Researcher: The target is the bacterial protein ApaG: MSNDFNVGVSNTVQISVATRYIEEQSLPEQHKYVYSYTVSIFNQGIEDVQLLSRYWHITDANDKVQEVQGVGVVGEQPTIAPGEDYTYTSGTVMATPTGLMKGYYTMKSASGLQFDAEIPVFALVQPHALH

The starting minibinder is: SAEEKIREFVEQLKSGKEDFSDIKIEAFKVLKKAAKNGSEEMKKLFKRFLLFVQNPENQSRDDLIEIFREMIKVLQ

Predicted starting complex, target first:
């Protein structure tokens, strides 16, 4: 059945993620596995929201953790109108062919309310590791 | 044992009190090791787990419980 979240400020935006292994930039013999992730942020609220900052937590298959904290995304702090989305692609490098990412965006509504929009955990997987 | 930990994950999922993302991360740590040293059936089930987590849009606790129950069956 549904994974529906409680209604609240964190449910003002809906976040989806698609990932891709970038074979041409990866060097498995040097333990370098490159991935892209494309994030779509849909504003399902009634006010403009602005993305202020991002946080990522990345766990590889050796239980090593990378954390990323930064202002904006891809050099922007986009404002997303009600009923609109914002989509961007970025990348990461892991030392293993599988790992998990999670994080959040800190957002600010037009009324001035700041809130964290959670990004549910998703897997980064080299296709060869699955098949 | 991996079987004992997977049973704990099932109970955590059923209770609904544990954070869904935390369960997936902790399960990943346990399942990676179990699959590396396990049967072909266990490796296939680990791949199912990864595919389940790879698509966050349609993840349900019940679907993950089913994957874990199949793993328990293989590990018995």
């Amino acid at each position: 059945m549904s994974n529906d979240f409680n209604v609240g400020v964190s449910n003002t935006v809906q976040i989806s993620v698609a990932t891709r292994y970038i074979e041409e930039q990866s060097l498995p013999e040097q333990h370098k596995y490159v991935y892209s992730y494309t994030v779509s942020i849909f504003n399902q609220g009634i006010e403009d929201v602005q993305l202020l900052s991002r946080y990522w937590h990345i766990t590889d298959a050796n239980d090593k953790v990378q954390e990323v904290q930064g202002v904006g995304v891809v050099g922007e702090q986009p404002t997303i109108a009600p009923g609109e989305d914002y989509t961007y692609t970025s990348g990461t490098v892991m030392a293993t062919p599988t790992g998990l990412m999670k994080g959040y965006y800190t957002m600010k509504s037009a009324s001035g309310l700041q809130f964290d929009a959670e990004i549910p955990v998703f897997a980064l997987v080299q296709p060869h590791a699955l098949h | 044992s991996a079987e004992e930990k997977i049973r704990e994950f099932v109970e955590q999922l059923k209770s609904g009190k544990e954070d869904f993302s935390d369960i997936k991360i902790e399960a990943f740590k346990v399942l990676k090791k179990a699959a590396k040293n396990g049967s072909e059936e266990m490796k296939k089930l680990f791949k199912r787990f990864l595919l389940f987590v790879q698509n966050p849009e349609n993840q349900s606790r019940d679907d993950l419980i089913e994957i874990f129950r199949e793993m328990i069956k293989v590990l018995q």

Modeller: All structures and outcomes here are computed predictions, not laboratory measurements.

Researcher: What happens with binder changes K29->V and K47->E? K29, in helix 2, touches target D63, and K47, in helix 3, touches target L130.

Modeller: The predicted effect is negative, with no reliable placement on the target. Losing positive charge near D63 could matter, but the changes are not separated. The starting design remains our reference, the best so far.

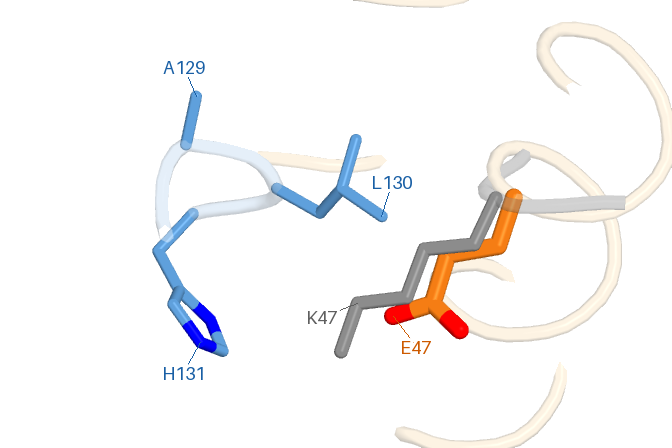
K47->E near target A129, L130 and H131, with the old side chain gray, the new one orange and target residues blue. These views use one predicted model apiece and draw its polar contacts as dashes; the discussion ignores those that don't recur across predictions.

Researcher: And K32->R? This helix 2 lysine rests against target A61.

Modeller: It is predicted to be harmless, but no better, so the reference stays. Arginine keeps that contact and adds a hydrogen bond to A61's backbone, apparently worth little.

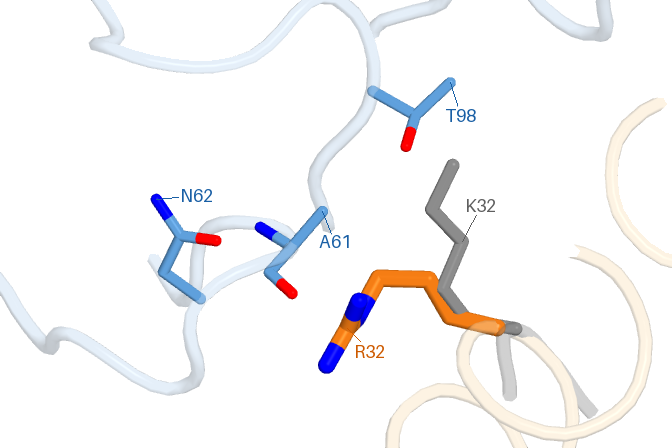
K32->R beside target A61, N62 and T98.

Researcher: What about F28->L in helix 2? The ring lies against target A61, T98, G99 and L100.

Modeller: Predicted affinity falls sharply, and the binding arrangement becomes uncertain. Leucine is hydrophobic too, but probably cannot cover this patch as a broad, flat ring does.

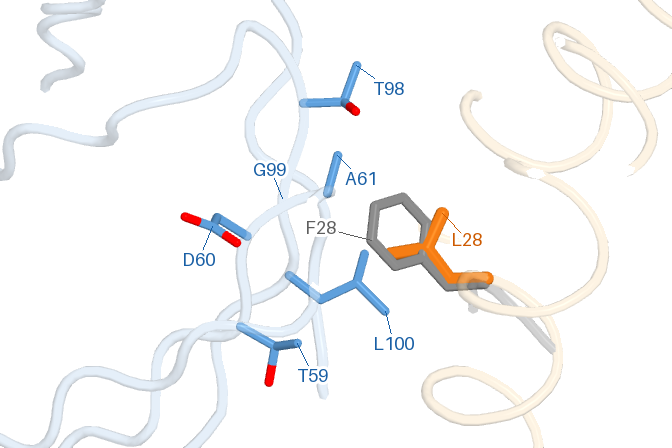
F28->L overlaid on the reference pose, near target A61, T98, G99 and L100.

Researcher: Suppose S21->V comes with K29->R, both in helix 2? S21 contacts target V121, and K29 meets target D63.

Modeller: The pair is predicted to be very harmful, leaving no dependable pose. Arginine preserves the charge, while branched valine might crowd V121, though either change could be responsible.

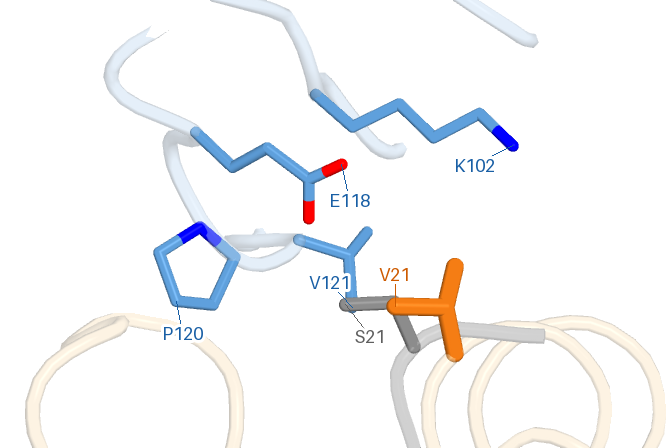
S21->V near target P120 and V121.

Researcher: How do I25->V and K47->F fare? I25, in helix 2, nestles against target L100, K102 and V121, while K47 touches target L130.

Modeller: The predicted effect is strongly negative, and the binder has no clear placement. Valine's missing carbon might leave a gap, but phenylalanine's contribution is unknown.

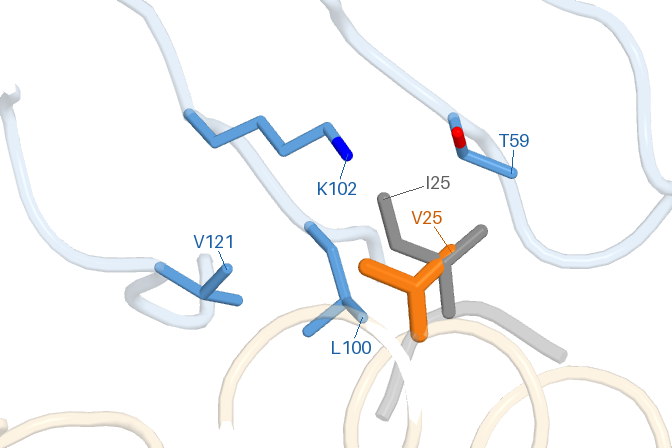
I25->V among target T59, L100, K102 and V121.

Researcher: And I25->R alone, against those same target residues, L100, K102 and V121?

Modeller: Predicted affinity falls steeply, with no trustworthy pose. Arginine would bring a long, charged side chain into a largely hydrophobic spot, next to the positive K102.

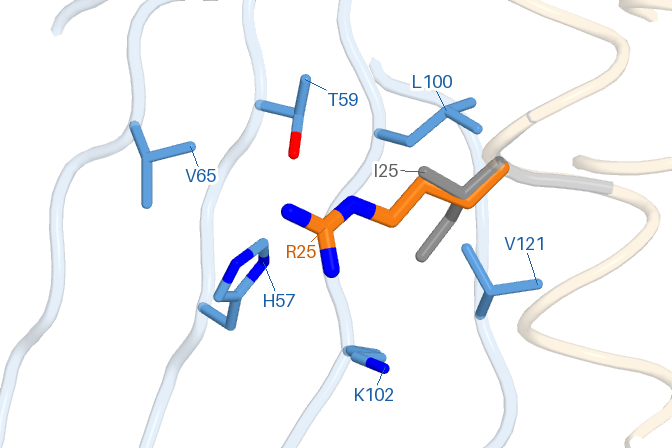
I25->R overlaid on the reference pose, near target L100, K102 and V121.

Researcher: What if F28->V accompanies L50->F? F28 covers target A61 and T98 through L100, and L50, in helix 3, meets target V125.

Modeller: Together they are predicted to be very harmful, and the complex is unresolved. Shrinking F28 fits the leucine result, though added bulk at 50 could also contribute.

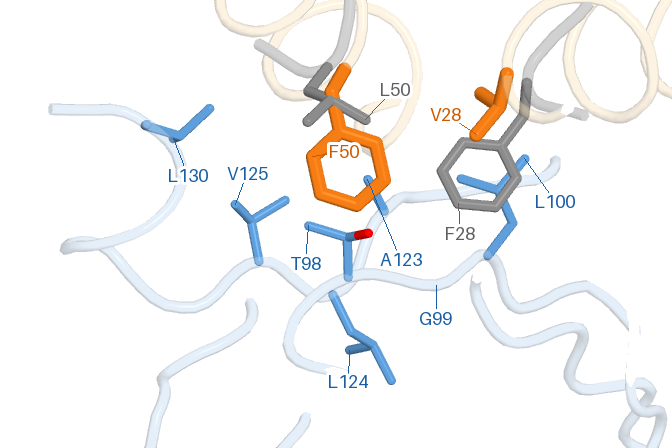
F28->V and L50->F overlaid on the reference pose, near target T98, L100 and V125.

Researcher: What does F28->P do to that patch around target A61 and L100?

Modeller: The predicted effect is strongly negative, without a credible pose. Proline removes the ring's coverage and, lacking a backbone amide hydrogen, probably disrupts helix 2.

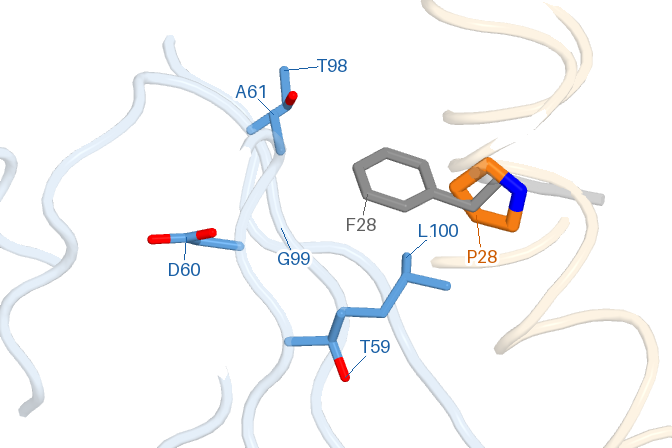
F28->P overlaid on the reference pose, near target A61, T98, G99 and L100.

Researcher: How about V53->Q in helix 3, where valine sits against target V121, F122 and A123?

Modeller: Predicted affinity falls a long way, and no placement is convincing. A longer, polar side chain seems poorly suited to this hydrophobic stretch of target.

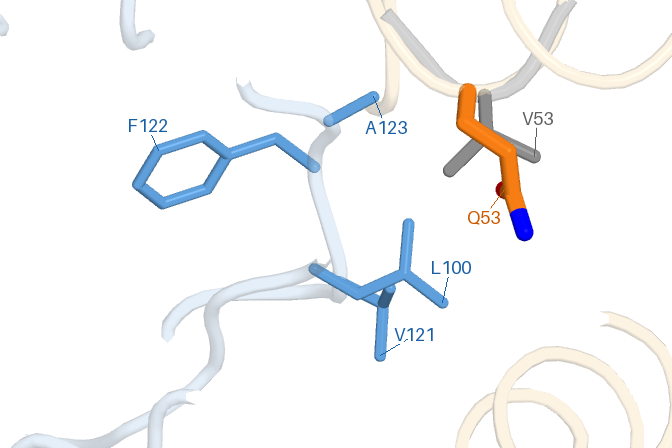
V53->Q near target V121, F122 and A123.

Researcher: And K47->Y with Q54->K, both in helix 3? K47 touches target L130, while Q54 only grazes target T19, F122, A123, V125 and L130.

Modeller: Predicted affinity rises, and this mutant becomes the reference. Y47 lies against target V125, P127, A129 and L130 and hydrogen bonds to P127's backbone. K54 contacts V125 and hydrogen bonds to T19's backbone, and binder L50 now reaches target T98. A ring plausibly suits this nonpolar loop, but the changes share the credit.

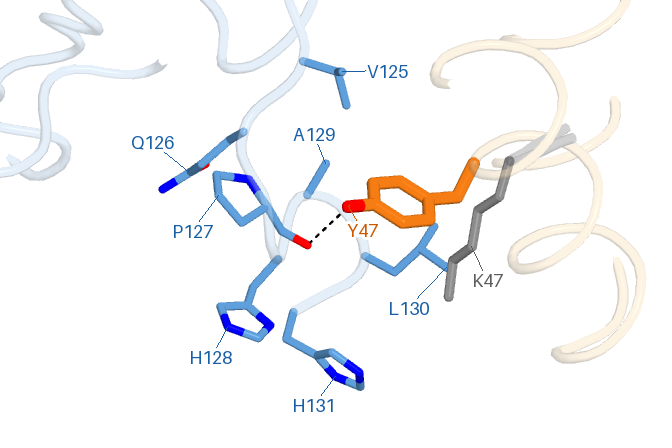
K47->Y beside target V125, P127, A129 and L130.

Researcher: What follows from K54->H, given the lysine's contact with target V125 and bond to target T19?

Modeller: It is predicted to be very harmful, with the pose left in doubt. Histidine is shorter, stiffer and mostly uncharged, so it may fail to reproduce lysine's reach.

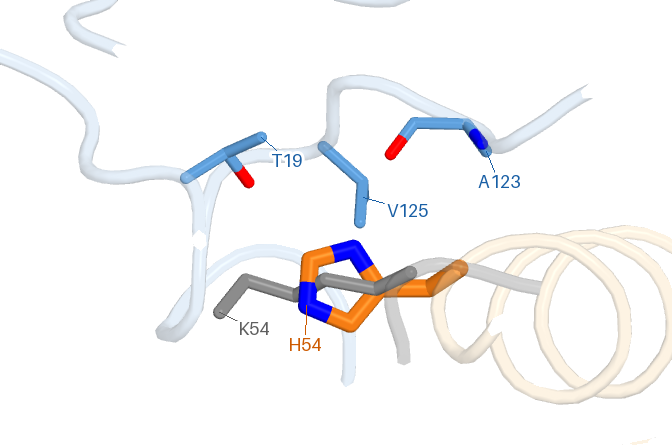
K54->H near target T19, A123 and V125.

Researcher: Consider S21->P with F28->L. S21 touches target V121, and F28 here contacts target A61 and L100.

Modeller: The predicted effect is strongly negative, with no reliable arrangement. F28->L was already damaging alone, so this says little about proline at 21.

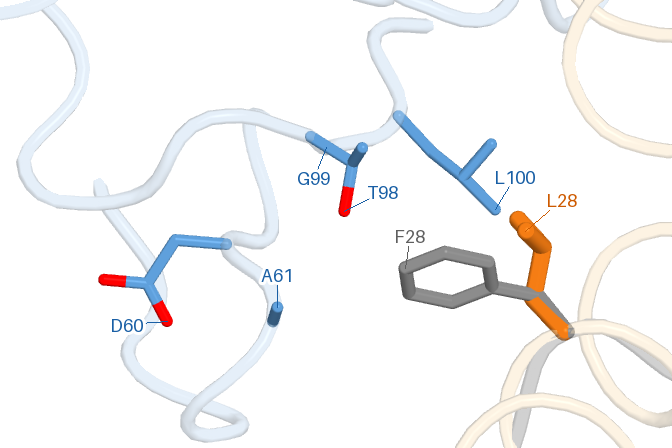
F28->L overlaid on the reference pose, near target A61 and L100.

Researcher: What about K43->M? This helix 3 lysine just brushes target L130.

Modeller: Predicted affinity is essentially unchanged, and the reference stays. Methionine also only skims L130, although binder Y47 gains contact with target T98. Position 43 seems too peripheral to matter much.

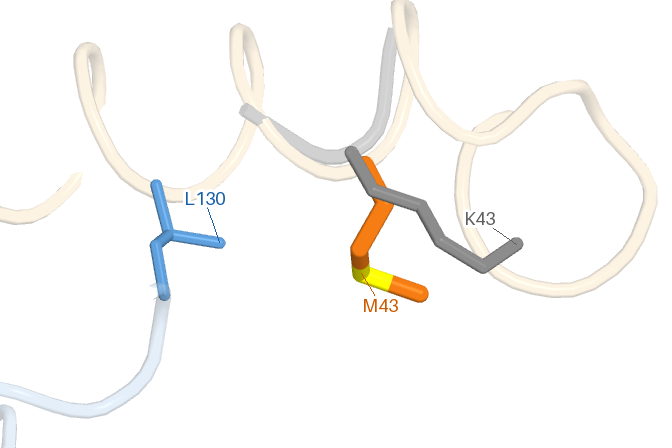
K43->M beside target L130.

Researcher: And L50->Q, where leucine now rests against target T98 and V125?

Modeller: Predicted affinity falls heavily, and the binder's position is uncertain. Glutamine is similar in size, so the likely problem is burying a polar amide in place of hydrocarbon.

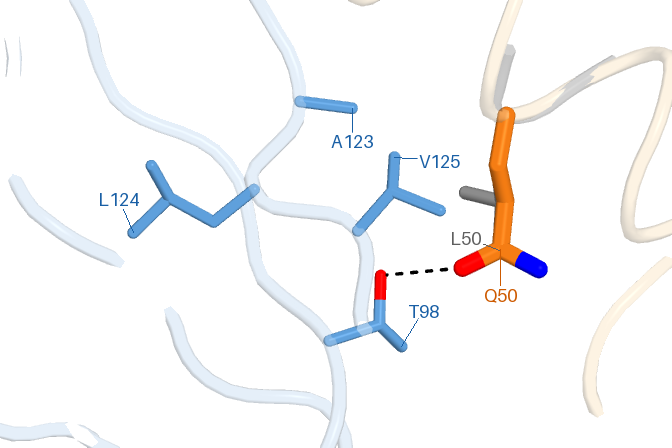
L50->Q near target T98 and V125.

Researcher: How does K32->H do? In this reference, K32 touches target A61, hydrogen bonds to its backbone and forms a salt bridge with target D63.

Modeller: It is predicted to be helpful, and the new reference carries it. Histidine keeps both A61 interactions, but the salt bridge goes, as does binder K54's bond to target T19. The contacts do not explain the gain.

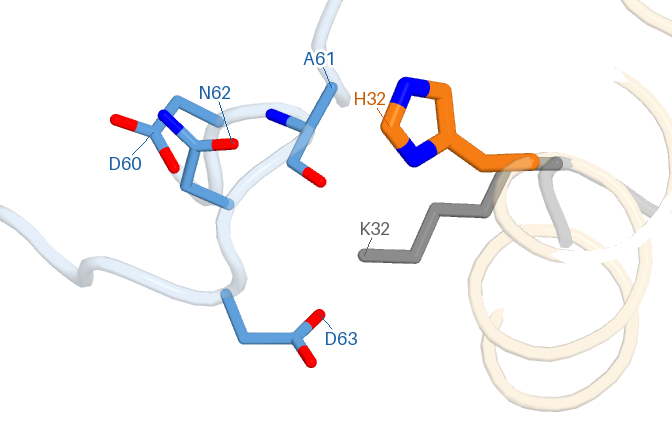
K32->H beside target A61 and D63.

Researcher: What about Y47->V? The tyrosine currently lies against target V125 and L130.

Modeller: The predicted effect is strongly negative. Valine keeps L130 but loses V125, probably for lack of reach. A salt bridge gained between binder D22 and target K102 does not compensate.

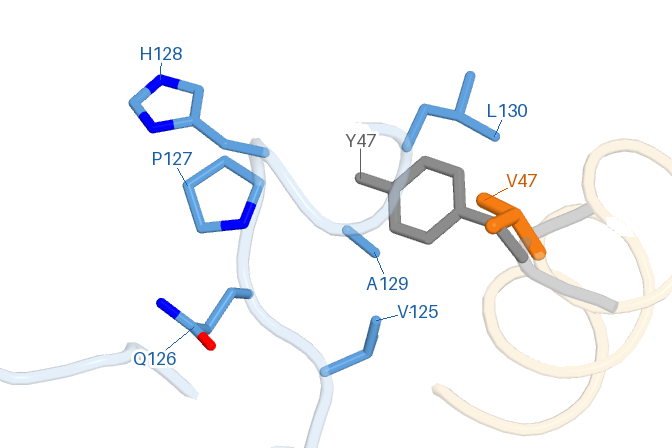
Y47->V near target V125 and L130.

Researcher: And K24->A in helix 2, where lysine leans on target V121?

Modeller: Predicted affinity rises, making this the reference. Alanine only grazes target L100 and V121, but binder F20 now meets V121, and binder S21 hydrogen bonds to its backbone. Removing the long side chain may let the helix settle closer, even though binder D19 comes near the like-charged target E118.

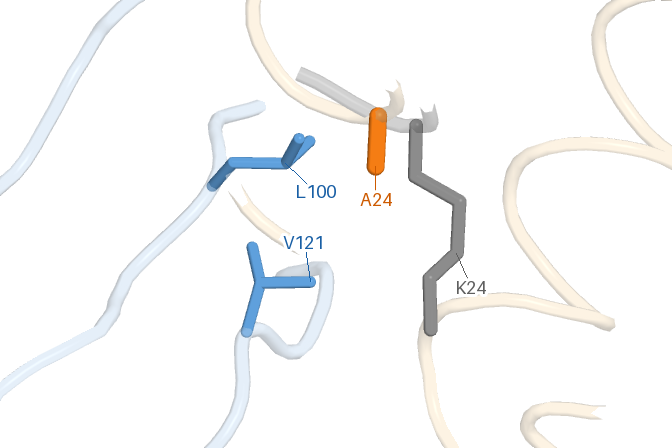
K24->A beside target L100 and V121.

Researcher: What of Y47->P with E57->S? Y47 contacts target V125, A129 and L130, and E57, in a binder loop, brushes target S16.

Modeller: The pair is predicted to be harmful. P47 retains only L130, and S57 makes no consistent contact. Binder K54 loses target V125, while binder V53 gains target L100. Losing the ring is a plausible cause, though it is not isolated here.

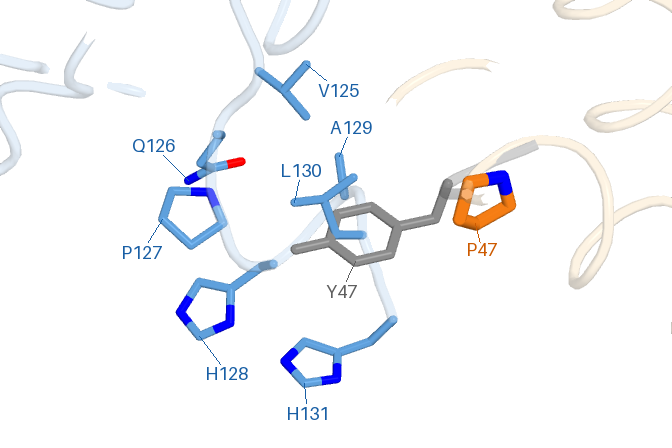
Y47->P near target V125, A129 and L130.

Researcher: And V53->E? Valine contacts target V121, F122 and A123, and its backbone hydrogen bonds to A123's.

Modeller: Predicted affinity falls sharply, with no dependable pose. As with glutamine, a longer polar group probably fits badly here, and burying a charge would be costly.

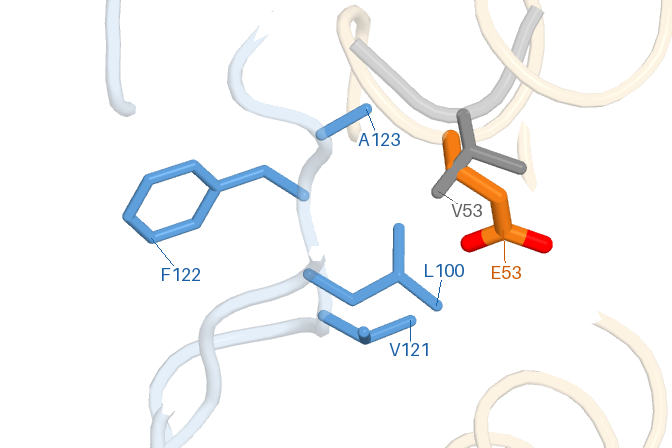
V53->E near target V121, F122 and A123.

Researcher: Which design comes out best overall?

Modeller: The one carrying K24->A, K32->H, K47->Y and Q54->K. Its modelled interface is confident, and its predicted affinity is far above the start's. Its sequence is: SAEEKIREFVEQLKSGKEDFSDIAIEAFKVLHKAAKNGSEEMKKLFYRFLLFVKNPENQSRDDLIEIFREMIKVLQ

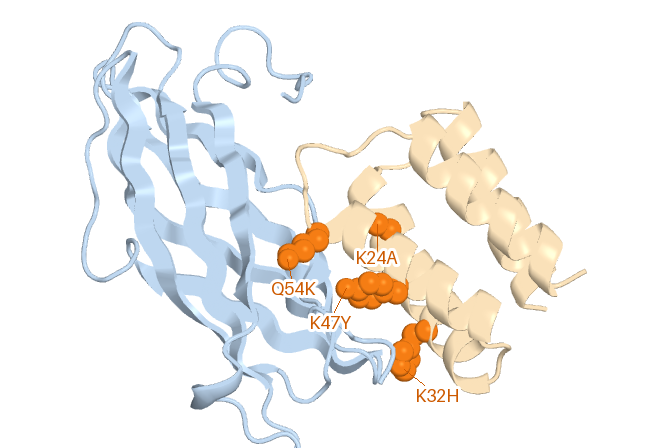
The final complex, with the target pale blue, the binder pale orange and side chains differing from the start as orange spheres.

Researcher: So what does this target want from a binder?

Modeller: The predictions favor hydrophobic contact from both helices. Helix 2 supplies isoleucine at 25 against target L100 and V121, and phenylalanine at 28 across target A61 and T98 through L100. Helix 3 supplies leucine at 50 between target T98 and V125, compact valine at 53 along target V121 through A123, and tyrosine at 47 over the target loop from V125 to L130.

Around these, the predictions favor small alanine at binder position 24, histidine at 32 beside target A61, and lysine over histidine at 54. Position 43 tolerates methionine, while 21 and 29 remain unsettled because they changed only in pairs. They argue against smaller side chains at 28 and 47, arginine at 25, glutamine at 50, and glutamine or glutamate at 53.